Mutating a nanobody against a DUF2283 domain-containing protein

The starting design was a 118-residue nanobody directed at a DUF2283 domain-containing protein from the Microgenomates group.

Target: MARVKYRYDQEDDVLMVFLGKGKIDDAQQSGNIISHLSAKGELLLLEILNASKFLKETSEVFPKEVKQQALAS

Starting nanobody: EVQLVESGGGLVQPGGSLRLSCAASDYGYIIVKMGWYRQAPGKGREFVAAIRLSGYTRYADSVKGRFTISRDNSKNTVYLQMNSLRAEDTAVYYCAAQDVSSETFAYWGQGTQVTVSS

The two are predicted to dock like this:
């Protein structure tokens, strides 16, 4: 099973979800979520803006550790 | 390892403008944030501006309204447009980058000198 890696940037209040390796070719934004894609259309990185608000509203789908990092800001 | 190459520094009169560039080498890692720091003689390194892969920007209060950071993601290149320069902006300006494997800015250029003097 591939492990999904998360990183919370406290300075910018952005949650990063690392889904793959490669060069970013395109970005698509829907609300507070930005999807970064390879040239082949593979999803490589999600950036979730205003992550502290987002995690409060969707917290049941994310690990407790990620929530604690975002809320400790 | 990401390598950063700065250019665009120089001598300029007060009220003048300069444009700094920083190109990051292509390593196959995603560079999630790039930015600029500066260090004046006898002072610590201070934050100037940062830009995320998404285009979200952040500025130090001392440069807001005068400096603009931008990024060309296809080239992994960041730019700093510095307008209305003051003597207090005199410093060595360092480009910095954060890749997917780092929690902070882990890669730094060697710096480019900006001198604002009449």
């Amino acid at each position: 099973m591939a492990r999904v890696k998360y990183r919370y940037d406290q300075e910018d209040d952005v949650l990063m979800v690392f889904l793959g390796k490669g060069k970013i070719d395109d970005a698509q934004q829907s609300g507070n979520i930005i999807s970064h894609l390879s040239a082949k259309g593979e999803l490589l990185l999600l950036e979730i803006l205003n992550a502290s608000k987002f995690l409060k509203e969707t917290s049941e789908v994310f690990p407790k550790e990620v929530k604690q990092q975002a809320l400790a800001s | 390892e990401v390598q950063l190459v700065e250019s665009g520094g120089g001598l300029v009169q007060p009220g003048g403008s300069l444009r700094l560039s920083c190109a990051a080498s292509d390593y196959g890692y995603i560079i999630v944030k790039m930015g600029w720091y500066r260090q004046a003689p006898g002072k610590g390194r201070e934050f100037v501006a940062a830009i995320r892969l998404s285009g979200y920007t952040r500025y130090a209060d001392s440069v807001k309204g005068r400096f603009t950071i931008s990024r060309d993601n296809s080239k992994n290149t960041v730019y700093l447009q510095m307008n209305s320069l003051r003597a207090e902006d005199t410093a060595v300006y360092y480009c910095a980058a954060q890749d997917v494997s780092s929690e902070t800015f882990a890669y730094w250029g060697q710096g480019t000198q900006v001198t604002v003097s009449s």

The nanobody lay across the target's strands and adjoining loops. Its K33, R52 and R58 formed salt bridges with an acidic patch made of target D9, E11, D12 and E47. Its I30, V32 and L53 rested on target I24, M16 and H36, respectively, while the CDR3 backbone hydrogen-bonded to target R7.

All structures were predicted, and the binding outcomes were computed from their interfaces rather than measured. Numbering runs sequentially along each chain, not by an antibody scheme. Every mutation was made in the nanobody, and each mutant was compared with the template, the best design up to that point.

Mutant 1 combined I30F, V32L, R52S and E103Y. I30 had touched target I24, V32 target M16, and E103 target R7, while R52 had paired with target D9, D12 and E47. With these mutations, binding was predicted to improve, and the mutant became the template. F30 reached target F18, I24, L44 and L45, and L32 added R7 and F18. Y103 stayed against R7, which gained a hydrogen bond from nanobody Q98, while S52 only grazed D12. Fuller hydrophobic packing may have outweighed the lost salt bridges, though no mutation could be credited alone.

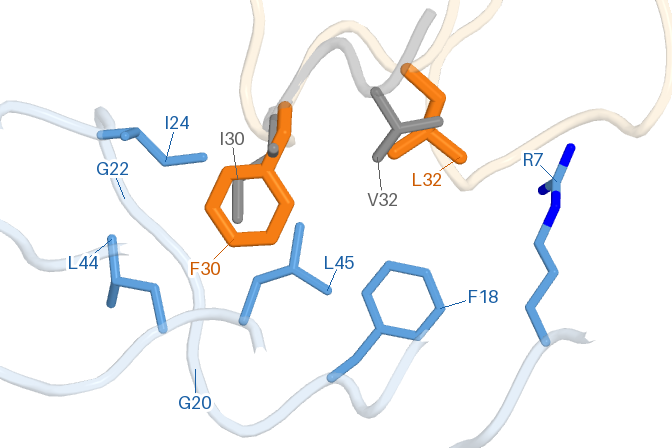
I30F and V32L near target R7, F18, I24, L44 and L45, with old side chains gray, new ones orange and target residues blue. Here and below, any dashes link polar atoms that lie close in one sampled model; a bond that most other predictions lack is treated as absent in the text.

Mutant 2 carried Y29N, F30I, Y56S and Q98E. Y29 had lain against target K21, F30 against the hydrophobic cluster, and Y56 against target D12 and V14; Q98 had bonded to target R7. The set weakened predicted binding and was dropped. S56 hydrogen-bonded to D12 and E98 formed a salt bridge with R7, but I30 lost F18 and N29 scarcely reached K21. The new polar contacts perhaps could not repay the removal of three aromatic rings.

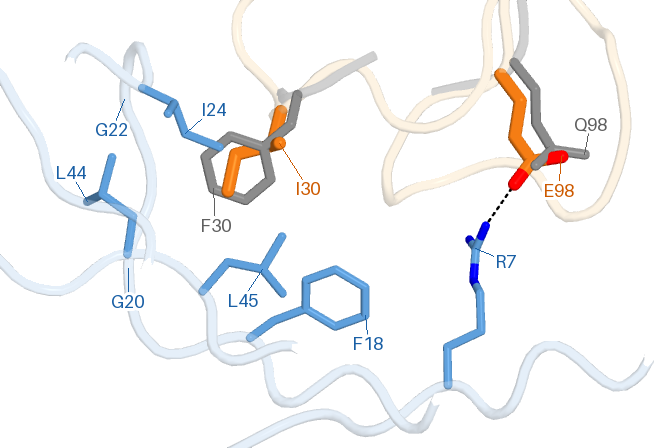
F30I and Q98E with target R7, F18, I24, L44 and L45.

Mutant 3 carried S54A, at a CDR2 serine that had only brushed target V14, I34, E47 and L49. Predicted affinity increased, making this the new template. The A54 backbone hydrogen-bonded to E47, and nanobody Y56 gained contact with L49. Removing a hydroxyl from largely nonpolar surroundings probably let the loop settle.

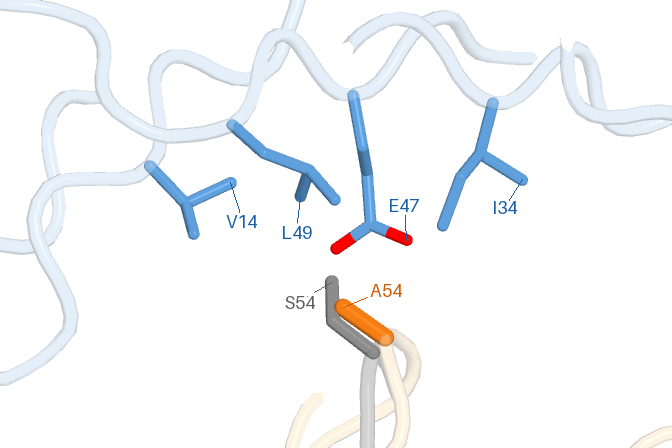
S54A among target V14, I34, E47 and L49.

Mutant 4 combined Y29H, A54R, Y56W and S102Y. Y29 had touched target F18 and K21, and Y56 target D12, V14 and L49; the backbones of A54 and S102 had bonded to target E47 and R7, respectively. The mutations greatly destabilized the modelled complex and were discarded. No reliable pose emerged. Three side chains had grown, so crowding was plausible, but the cause could not be isolated.

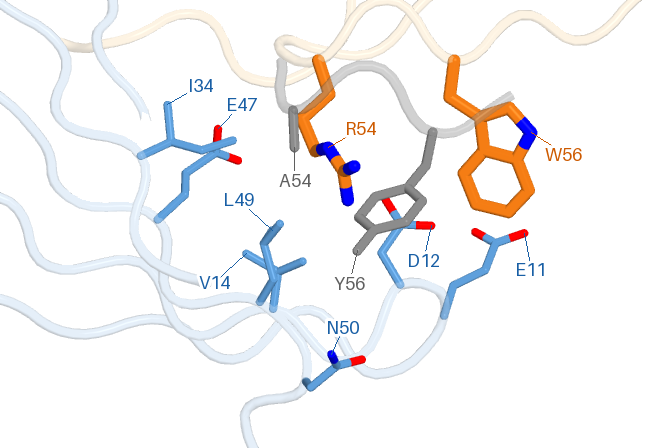
A54R and Y56W near target D12, V14, I34, E47 and L49.

Mutant 5 carried Q98E alone, replacing the glutamine hydrogen-bonded to target R7. The predicted binding outlook was neutral, and the template stood. E98 formed a salt bridge with R7, while nanobody L53 lost target I24 and Y56 lost target L49. These changes may have offset one another.

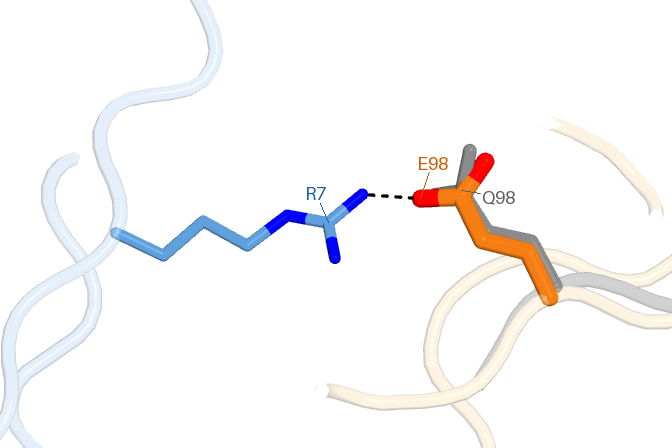
Q98E beside target R7.

Mutant 6 carried S102T, where the serine's backbone had bonded to target R7. The computed outcome was a wash, so serine stayed. T102 kept the bond, as might be expected of a main-chain contact.

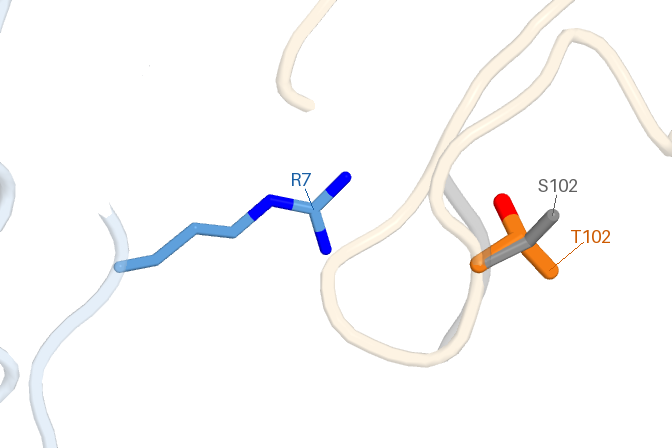
S102T beside target R7.

Mutant 7 carried Y56H, replacing the ring that covered target D12, V14 and L49. With histidine introduced, binding was predicted to weaken, and tyrosine was retained. H56 touched only D12. The smaller, more polar ring apparently could not cover the two hydrophobic residues.

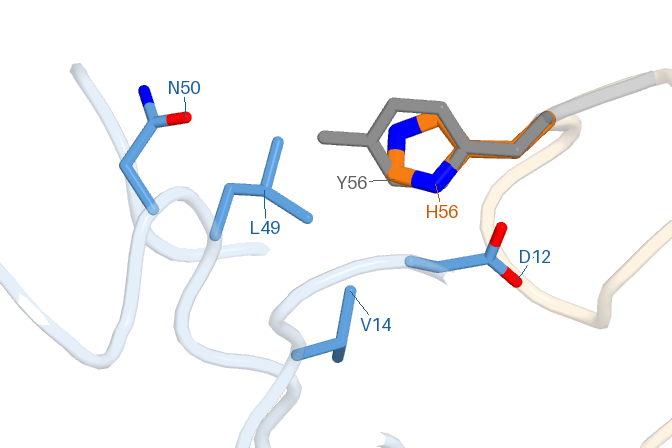
Y56H near target D12, V14 and L49.

Mutant 8 carried Y29K, at a tyrosine resting on target F18 and K21. The mutation left predicted binding essentially unchanged and was not adopted. K29 made no lasting contact, suggesting that the ring had contributed little.

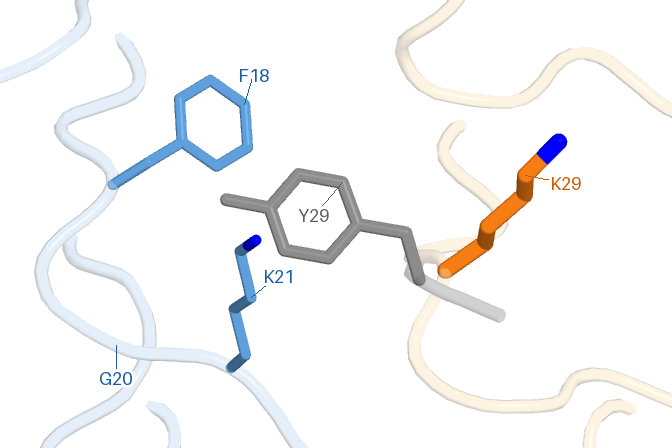
Y29K near target F18, G20 and K21.

Mutant 9 carried Y56R, again replacing the tyrosine over target D12, V14 and L49. Predicted affinity fell sharply, and the template was kept. R56 formed a salt bridge with D12 but left V14 and L49. The A54 and Q98 hydrogen bonds to the target also disappeared, as did the contact of Y29 with target K21. As with histidine, nonpolar coverage seemed to matter more than a polar partner for D12.

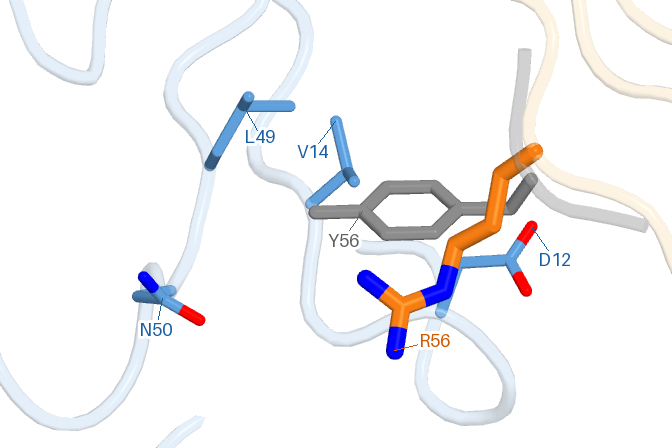
Y56R near target D12, V14 and L49.

Mutant 10 carried V100S. The valine had touched target F18 and bonded through its backbone to target R7. The mutation stabilized the modelled complex and was carried forward into the template. S100 kept both interactions, and nanobody Y29 lost target K21. The contacts did not explain the gain, although an unbranched residue might have eased the loop's fit.

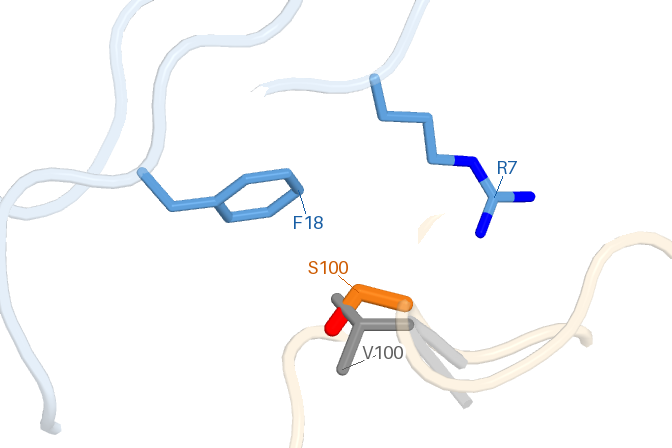
V100S beside target R7 and F18.

Mutant 11 combined S52H, Y56W, D99Y and S102R. S52 had grazed target D12 and D99 target R7, while Y56 had covered target D12 and V14 and the S102 backbone had bonded to R7. The predicted outlook was strongly negative, and the set was dropped. The model found no dependable pose. Every side chain had grown, and R102 might have repelled R7. Y56W was shared with mutant 4 but never tested alone.

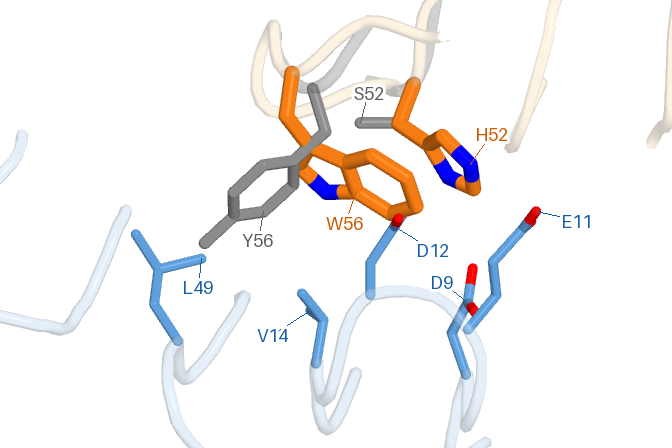
Y56W and S52H, laid onto the template's pose, near target D9, E11, D12, V14 and L49.

Mutant 12 repeated Q98E on the template that now contained S100, with Q98 still bonded to target R7. The computed outcome was a large loss, so glutamine stayed. E98 again formed the salt bridge, and nanobody L53 again lost target I24. Both had also happened in the neutral mutant 5, so the contacts did not explain the difference; the mutation's effect seemed to depend on its background.

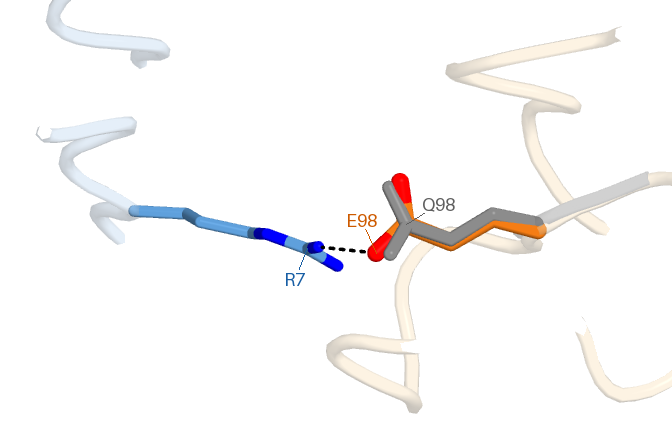
Q98E with target R7.

Mutant 13 likewise repeated S102T, at the serine whose backbone held target R7. With threonine introduced, binding was now predicted to weaken greatly, and the template stood. The backbone bond survived, but nanobody L53 lost target I24. A shift in the overall fit was possible, though nothing local accounted for so large an effect.

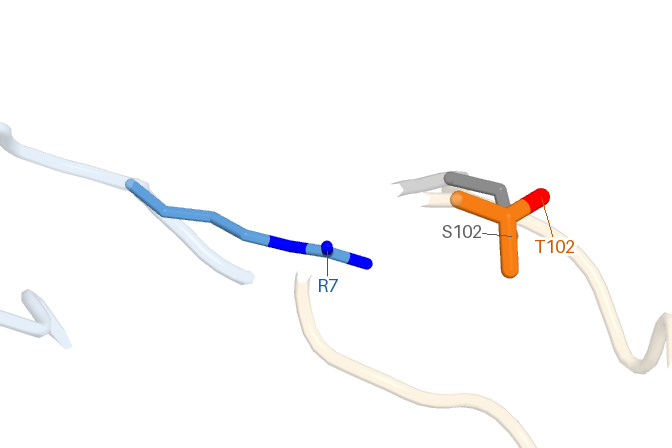
S102T with target R7.

Mutant 14 carried S52A, at a serine in only faint contact with target D12. The mutation weakened predicted binding and was not kept. A52 grazed D12 just as lightly, while the framework residue S74 lost its contact with target D25. The hydroxyl may have suited the acidic surroundings or supported the loop, but no specific bond showed this.

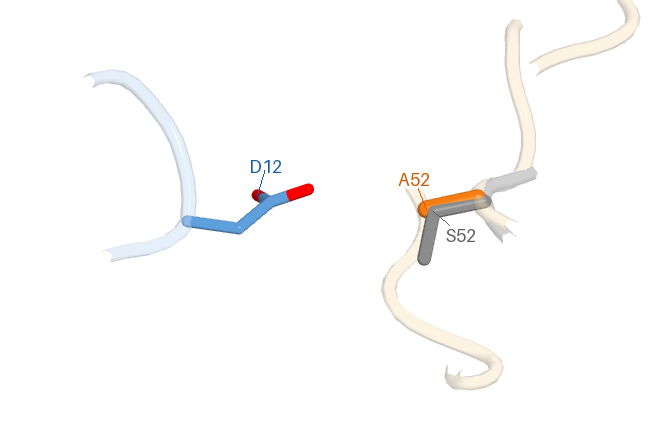
S52A beside target D12.

Mutant 15 carried L53N, replacing a leucine nestled against target I24, H36 and E47. Predicted affinity dropped steeply, and leucine was retained. The mutant could not be placed with confidence. An amide of similar size was probably too polar for this site.

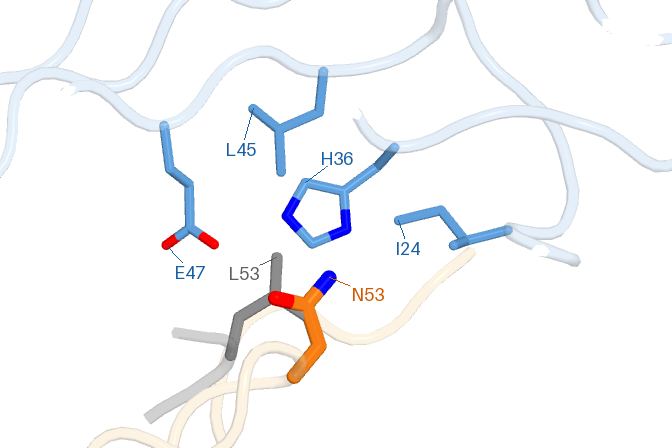
L53N among target I24, H36, L45 and E47.

Mutant 16 carried L53Y, at the same leucine against target I24, H36 and E47. The mutation severely destabilized the modelled complex and was discarded, again without a trustworthy pose. Tyrosine was presumably too bulky. Together, the two mutants suggested that the site needed both leucine's size and its nonpolar character.

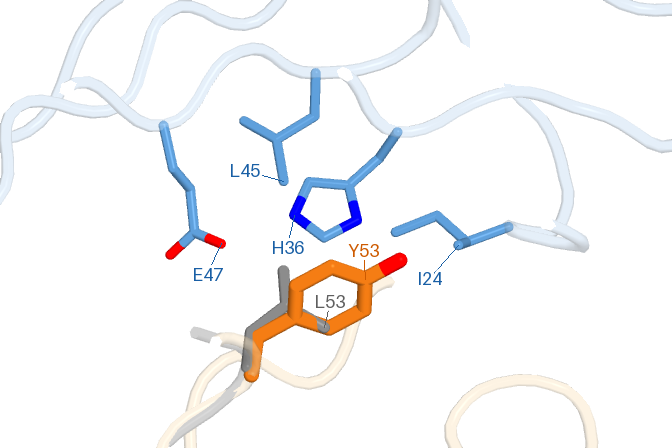
L53Y, laid onto the template's pose, among target I24, H36, L45 and E47.

Mutant 17 repeated Y29K, now at a tyrosine with no persistent target contact. The predicted outlook was neutral, and the template was unchanged. K29 also stayed clear of the target, although nanobody D26 picked up target K23. Position 29 again appeared peripheral.

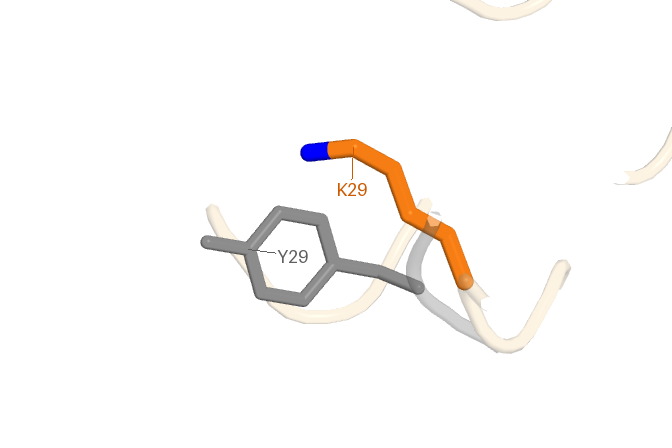
Y29K, with no target residue close enough to be drawn.

Mutant 18 carried S102V, at the serine bonded by its backbone to target R7. The computed outcome was a wash, and serine remained. V102 preserved the bond. Since valine is branched like threonine, shape alone seemed unable to explain mutant 13.

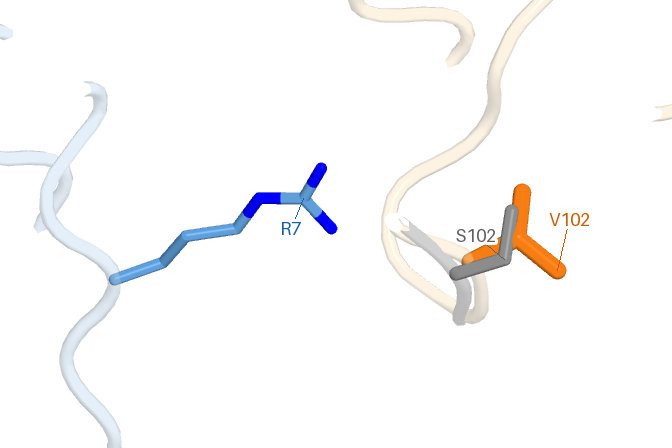
S102V beside target R7.

The best design overall was mutant 10, which carried I30F, V32L, R52S, S54A, V100S and E103Y. It was predicted to bind far better than the starting nanobody, with moderate confidence in the modelled interface.

Final nanobody: EVQLVESGGGLVQPGGSLRLSCAASDYGYFILKMGWYRQAPGKGREFVAAISLAGYTRYADSVKGRFTISRDNSKNTVYLQMNSLRAEDTAVYYCAAQDSSSYTFAYWGQGTQVTVSS

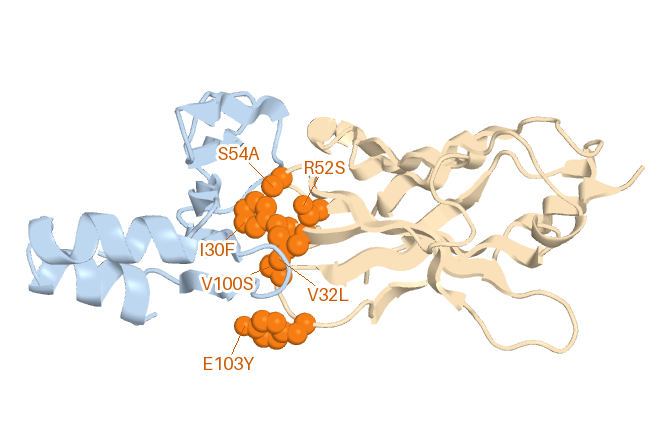
The final complex, with the target pale blue, the nanobody pale orange and the side chains that differ from the start as orange spheres.

The predictions favored a binder that covered the target's hydrophobic strand surface with well-fitted side chains. Leucine at 53 met target I24 and H36, and tyrosine at 56 covered target V14. F30 and L32, introduced only as part of a group, lay over target M16, F18, I24 and L44. Around this core, nanobody K33 and R58 paired with target D9, E11 and D12, although neither was varied. Target R7 was held by Q98, Y103 and the backbone at 100 and 102. Small residues were favored in the loops: serine at 52 and 100, and alanine at 54. Position 29 tolerated lysine.

The predictions argued against asparagine or tyrosine at 53, histidine or arginine at 56, and enlarging several interface residues at once. New salt bridges at 56 and 98 brought no predicted gain. Q98E and S102T, neutral on the earlier template, were best avoided once S100 was present.